The target is a DUF3349 domain-containing protein from Pseudomonadaceae, or possibly one domain of it. Its binding site brings together a stretch near the N-terminus, the C-terminal tail, and a short loop between helices where phenylalanines sit beside polar and charged residues.

Target sequence: MTTPAELHESLLDTFNMLNKAYPDGINERDYFPILALLYEFFSDRNLANLISNITKKDPDLVLNDIYASVSTKKPSDTEIQSIKTHLNKYDFSSICTDD

Starting design, an 85-residue minibinder: SKEERKERLLAVLREVLEEAEKENGGKPLSAEGMYQAFREYLEKRSEEELKALAEKYGQSSIKSFKIFFFNVVDDFIDELEAENQ

Computed backbone of the complex, before any changes:
């Protein structure tokens, strides 16, 4: 369920960034690294809803994937850094980390 | 831990909401009203205070702290709505 009025600025900016970076959808290679990277900035529920809206996957399934991304399917630091470098081309640092 | 930082911030949000409700004549705020109260709480903070809050909540920047803050706000409002069921 989409709640646009309750989606705050950072979630909307992140949603738009991901759509620009992955116009045909998030591929299987990058999915878990994206989850692991974004986990540090967003609540579990908000991240699950955000990724659900992009992938059209059930939010509860995405939530399970989020937990896996920081545990049993945790990507290497190199994989996470590669995703961060890619997303910085689409303003990731400006959206999430830079003052 | 992230969960411990969230619980500490939730306690702060409860205090902010109680004060906002007193200013609203003791009446409950709408979800939009609650978000506005929490935005105003942050807007009243100096840059020095925001840097201190970021550090206290394990965030590397004011921006990442504001993201964390509003994510906890979302969870707080969801919890309140669940309690009314």

The binder met this site mainly with helix 4, while K2 reached in from helix 1. All structures here were computed, and every gain or loss in binding was judged computationally rather than measured. Each variant was built on the best design so far, the template, and compared with it.

Binding to the target was examined for N71→Q, and the predicted result was a loss relative to the template. In helix 4, N71 had rested against the target's F42 and S43, hydrogen bonding to the backbone of F41 and S43 and to N46. The variant could not be placed with confidence. Glutamine carries the same amide one carbon farther out, which may overshoot such closely spaced partners.

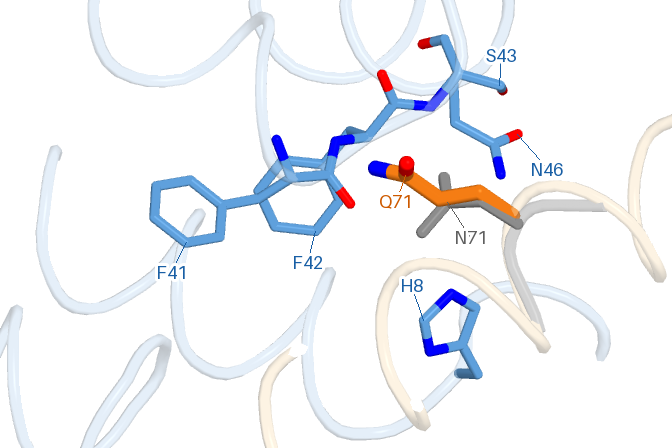
N71→Q laid onto the template's pose, with the old side chain in gray, the new one in orange, and target residues including F41, F42, S43 and N46 in blue. Only one of the repeated predictions is pictured each time, with dashes for its possible hydrogen bonds; the text follows the consensus of the predictions, so the two can differ.

In the modelled complex, I67→Y was a strongly affinity-reducing change. I67, on helix 4, had nestled against the target's S10, F41, F42 and C96, and no reliable pose emerged with tyrosine. This mostly greasy patch suits a compact hydrocarbon side chain, and a long ring ending in a hydroxyl was probably too much to fit.

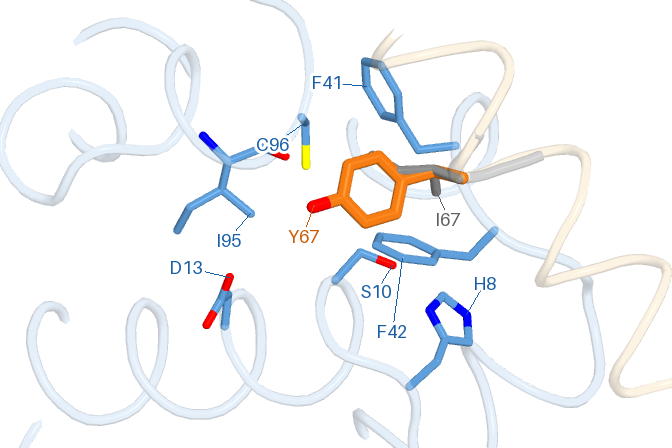
I67→Y overlaid on the template's pose, among target residues including S10, F41, F42 and C96.

The predicted outcome for F68→L, compared with the template, was a loss. F68, also on helix 4, had only grazed the target's F41, yet the variant's placement was uncertain. So light a contact explains little, though the ring may have helped support the binder's own fold.

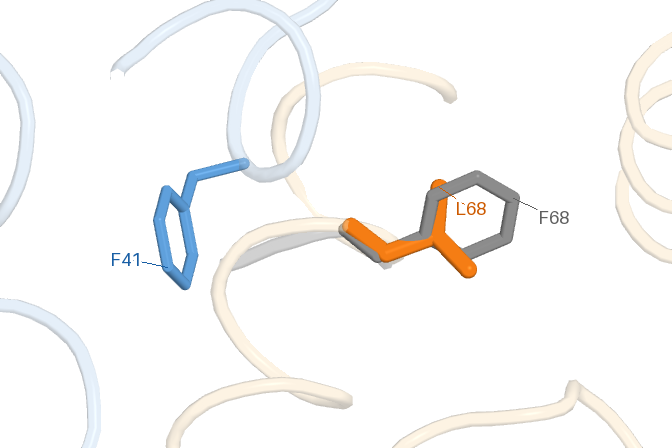
F68→L laid onto the template's pose beside the target's F41.

With K63→D/N71→I, the computed interaction was badly undermined. K63, early in helix 4, had lain along the target's I95, C96 and D98, with hydrogen bonds to the backbone of S94 and, through its own backbone, to D99. No dependable pose was found. Aspartate would bring negative charge to an acidic tail, and isoleucine cannot make N71's side-chain hydrogen bonds, so either edit could have been responsible.

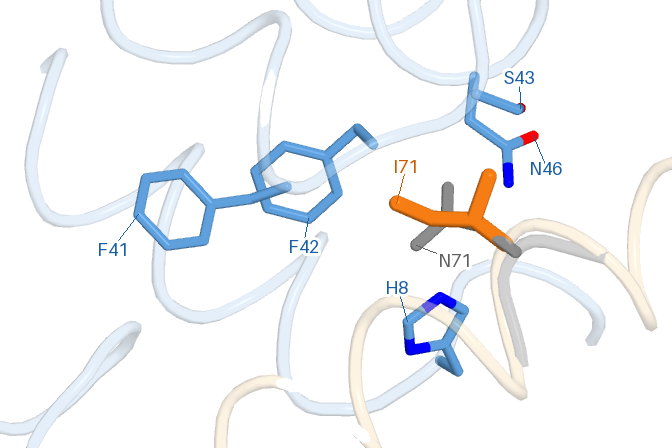
The N71→I edit on the template's pose, near the target's F41, F42, S43 and N46.

Variant D78→K, assessed against the target, showed a loss in predicted affinity. D78, far along helix 4, had formed a salt bridge with the target's R45, and the variant had no well-defined binding position. Reversing the charge likely turned that attraction into repulsion.

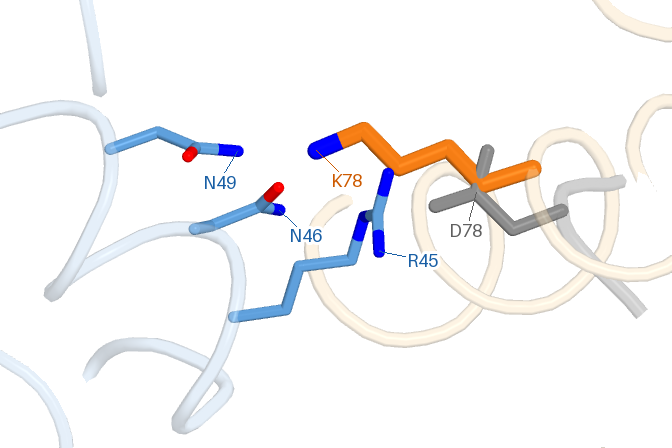
D78→K superimposed on the template's pose, with the target's R45, N46 and N49.

On this prediction, K2→E/K63→P would make binding weaker. The binder's K2 had leaned on the target's Y39, hydrogen bonded to the backbone of Y39 and F42, and formed a salt bridge with D44. The variant's pose was unresolved. Glutamate would face a like charge, while proline at 63 would remove both the long side chain and the backbone NH available to the target's tail. The pair could not show which mattered more.

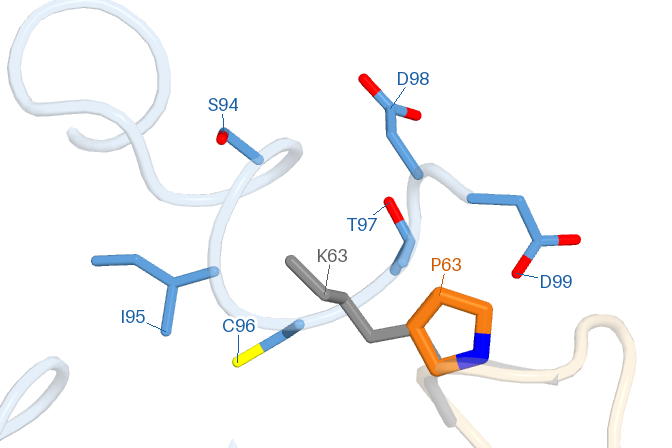
The K63→P edit on the template's pose, along target residues S94 to D99.

For S64→V, the predicted result was weaker binding than the template's. S64, in helix 4, had sat against the target's F41, and the valine variant was not docked convincingly. A hydrophobic residue might seem a natural partner for phenylalanine, but branched valine may need more room than this spot offers.

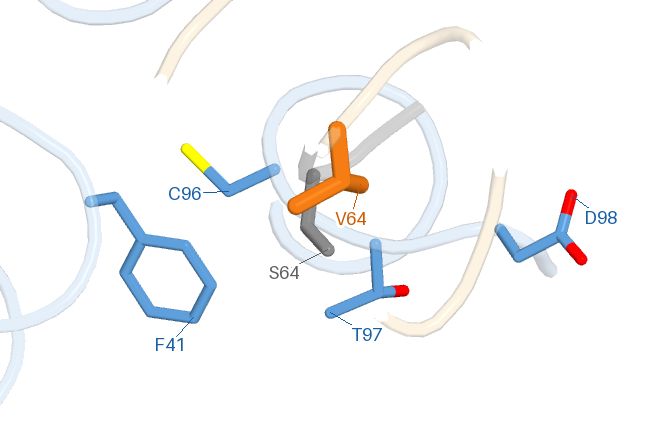
S64→V with the target's F41, C96, T97 and D98.

R8→K was a strongly affinity-enhancing change in the model, and it became the template. Neither arginine nor lysine at this helix 1 position kept a steady contact with the target, and both are positively charged. The contacts therefore did not explain the gain, which may have arisen within the binder.

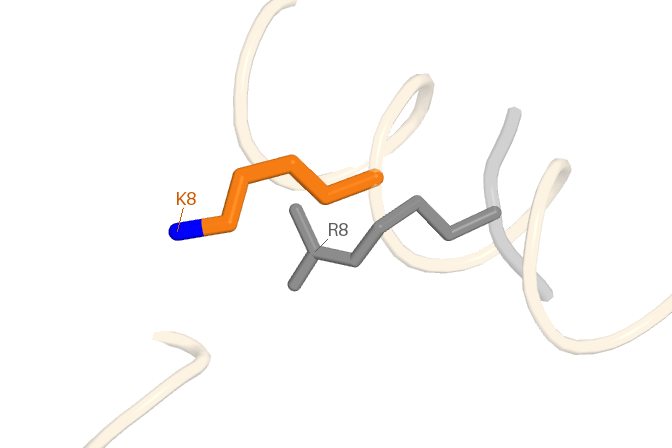
R8→K on the binder, with no target residue close enough to draw.

Against the new template, the computed outcome for Q59→K/E81→Y was a large loss. The binder's loop residue Q59 had brushed the target's E40, and E81 on helix 4 had just reached its M1. The variant lacked a trustworthy pose, even though lysine might have been expected to suit E40. These marginal contacts accounted for little, and neither edit could be singled out.

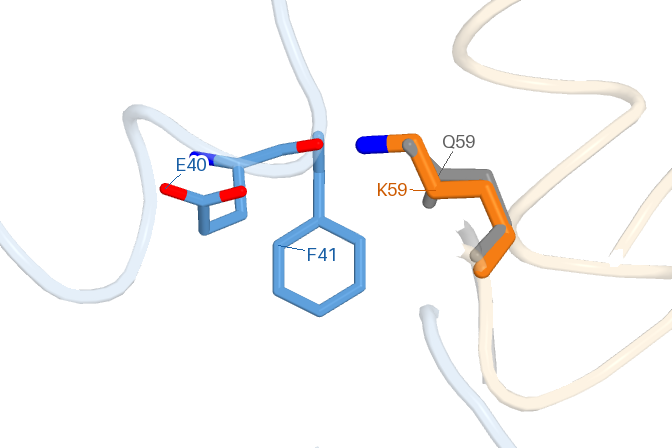
The Q59→K edit laid onto the template's pose, near the target's E40 and F41.

D75→H greatly undermined the predicted interaction. Like D78, D75 on helix 4 had made a salt bridge with the target's R45, and with histidine the complex could not be modelled confidently. A bulkier, mostly neutral ring is probably a poor substitute for a carboxylate beside arginine.

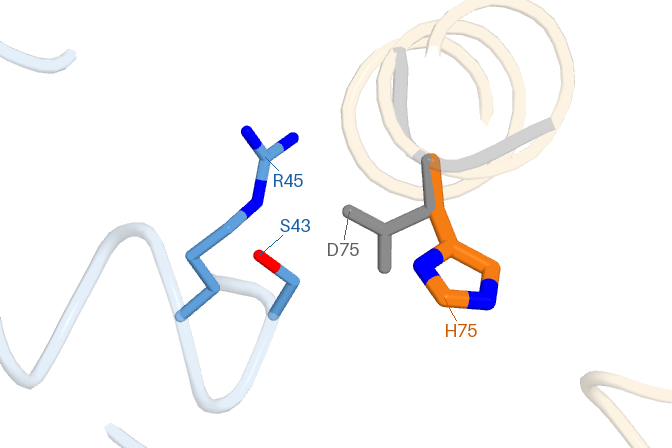
D75→H on the template's pose, next to the target's S43 and R45.

The binder edit R45→Q brought a gain in predicted affinity and was carried forward. This loop position, unrelated to the target's own R45, had no lasting target contact before or after. Elsewhere, Q59 gained a hydrogen bond to the backbone of the target's E40, and D78 came to rest on M1. Meanwhile K63 lost its packing on I95 and D98, and N71 lost a hydrogen bond to S43. The effect appeared indirect, and this mixed exchange gave no clear reason for it.

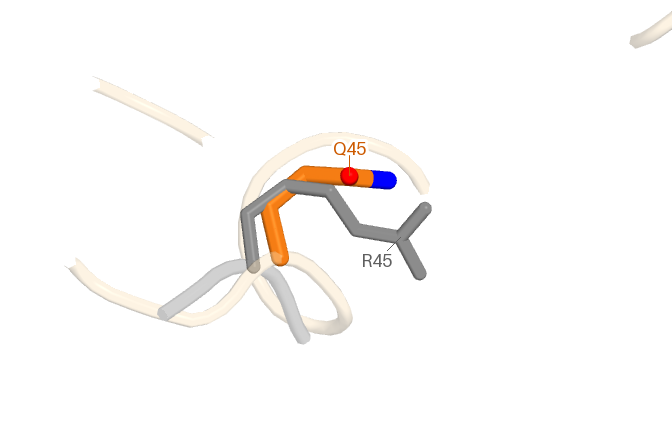
The binder's R45→Q, with no target residue within drawing range.

By the prediction, F70→Y would make binding much weaker. F70, on helix 4, had packed against P4 and E6 near the target's N-terminus, and the variant gave no credible pose. Tyrosine adds only a hydroxyl, so perhaps the rigid ring held that group where it found neither room nor a partner.

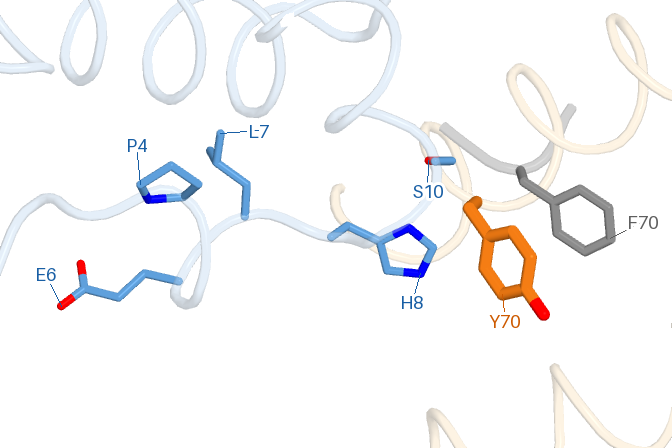
F70→Y beside the target's P4, E6, L7, H8 and S10.

When Q59→L/F70→K was examined, the result was a large predicted gain, and both edits joined the template. L59 gave up the hydrogen bond to the target's E40 backbone and merely skimmed that residue. K70 left the packing on P4 and E6 for a faint contact with S10. The binder's Y35 also let go of the target's T2 and P4. In exchange, K63 regained I95, N71 packed against N46, and D74 settled on H8.

One reading is that releasing the target's extreme N-terminus let helix 4 seat better, with flexible lysine adapting where tyrosine could not. Neither edit was tried alone, so the credit belonged to the pair.

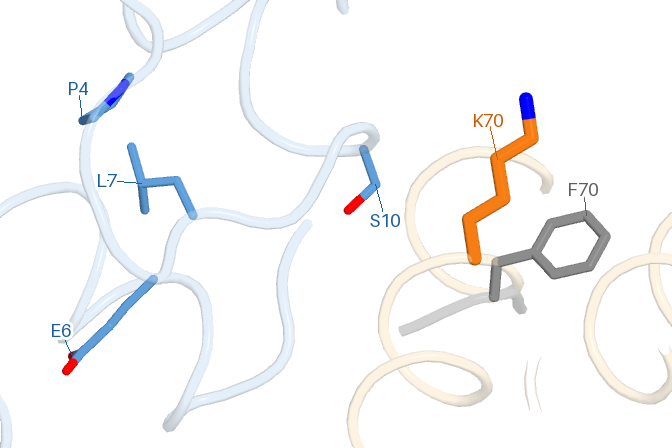
The F70→K edit with the target's P4, E6, L7 and S10.

D75→N was modelled as a sharply affinity-reducing change. In this template, D75 hydrogen bonded to the target's S43, and the variant could not be positioned reliably. Asparagine is nearly the same size and can still hydrogen bond, so this result, like that for histidine, suggested that the negative charge mattered.

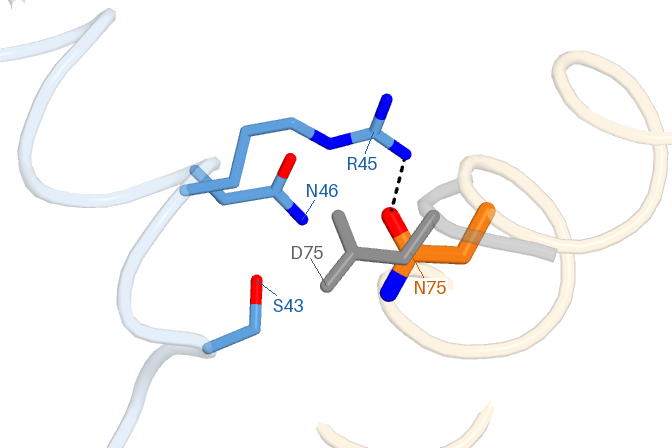
D75→N near the target's S43, R45 and N46.

The predicted outcome for K2→E on its own was a large loss. K2 had still held the backbone of the target's Y39 and F42 and paired with D44, whereas the glutamate variant had no clear pose. Its side chain cannot donate those hydrogen bonds and would probably repel D44. In this template, the edit was damaging without the earlier proline at 63.

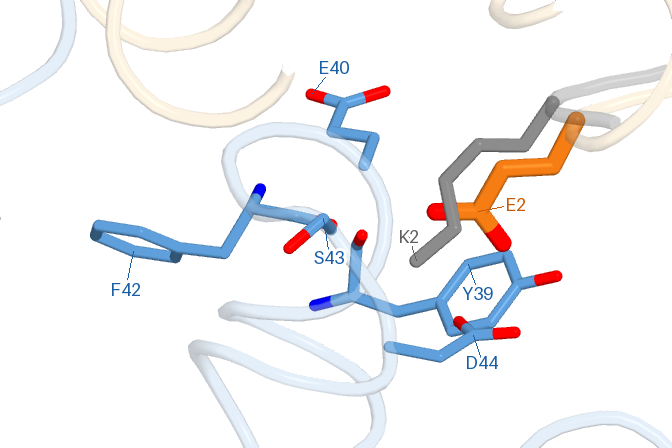
K2→E overlaid on the template's pose, facing the target's Y39, E40, F42, S43 and D44.

With S61→N/D74→R, the modelled interaction was severely weakened. S61, in the loop before helix 4, had hydrogen bonded to the backbone of the target's T97. D74, within the helix, had packed on H8 and hydrogen bonded to S10 and N46. The variant's pose was left in doubt. Both replacements are larger, and arginine also reverses the charge, so either might have disturbed these short polar contacts.

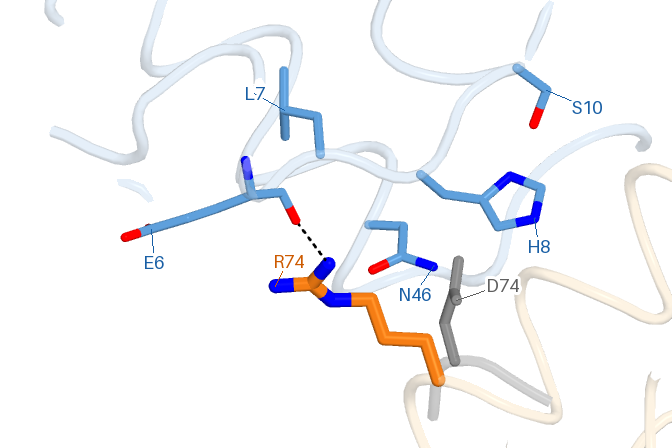
The D74→R edit among the target's E6, L7, H8, S10 and N46.

Variant D75→S showed a large loss in computed affinity. In place of aspartate's hydrogen bond to the target's S43, there was no secure pose to inspect. With large, similar-sized and small replacements all faring badly, the likeliest common cause was the missing carboxylate near S43 and R45.

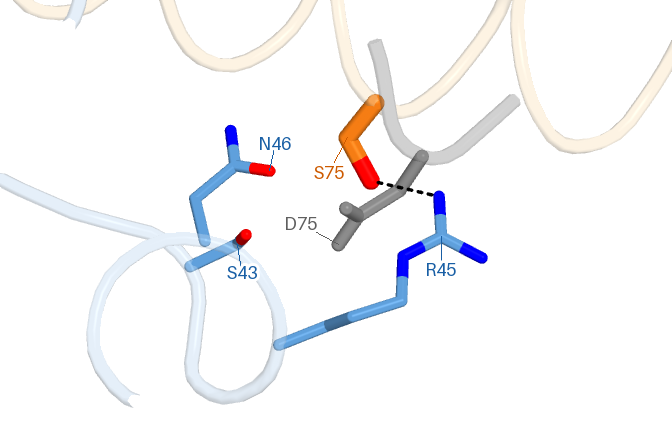
D75→S with the target's S43, R45 and N46.

N71→Q, made on the current template, was predicted to make binding much weaker. N71 had been packed against the target's F42, S43 and N46, hydrogen bonding to N46 and the S43 backbone. Glutamine again yielded no convincing placement. Losses in both templates suggested that this position depended on asparagine's shorter reach.

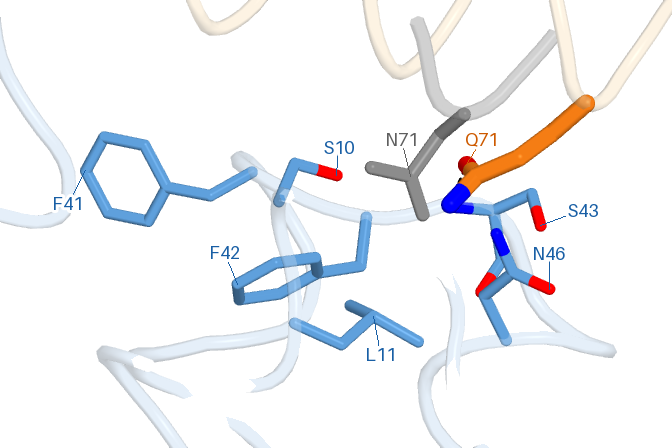
N71→Q amid the target's S10, L11, F41, F42, S43 and N46.

The best design overall carried R8→K/R45→Q/Q59→L/F70→K. It was predicted to bind far better than the starting design, with a confidently modelled interface.

Final sequence: SKEERKEKLLAVLREVLEEAEKENGGKPLSAEGMYQAFREYLEKQSEEELKALAEKYGLSSIKSFKIFFKNVVDDFIDELEAENQ

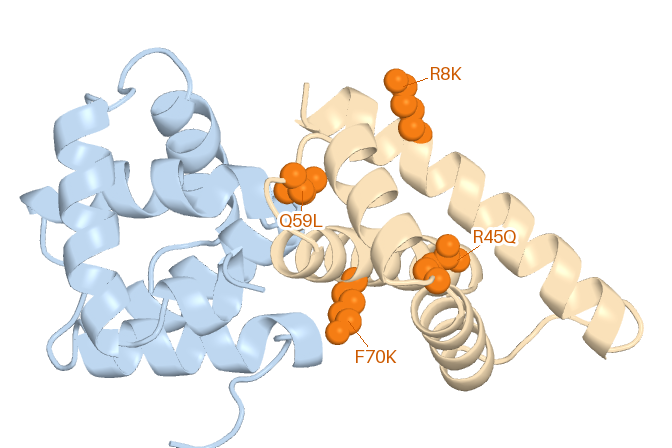
The whole final complex, with the target in pale blue, the binder in pale orange, and side chains that differ from the start as orange spheres.

For this target, the predictions favored a compact hydrophobic contact surrounded by closely fitted polar groups. On the binder, that meant isoleucine at 67 against the target's F41, F42 and C96, a small serine at 64, and phenylalanine retained at 68. It also meant asparagine at 71 for the target's S43 and N46, aspartates at 75 and 78 near its S43 and R45, and lysine at 2 for its D44 and the neighboring backbone. The binder's S61, I62 and K63 held the target's tail, largely through hydrogen bonds involving backbone, while D74 engaged H8, S10 and N46. The case for those residues was less direct, since none was changed alone.

The predictions disfavored extra bulk at binder positions 64, 67 and 71, tyrosine at 70, charge reversal at 2 or 78, and loss of the carboxylate at 75. They favored keeping the central contacts intact and making changes at the margins or away from the interface, with lysine at 8, glutamine at 45, and leucine at 59 together with lysine at 70.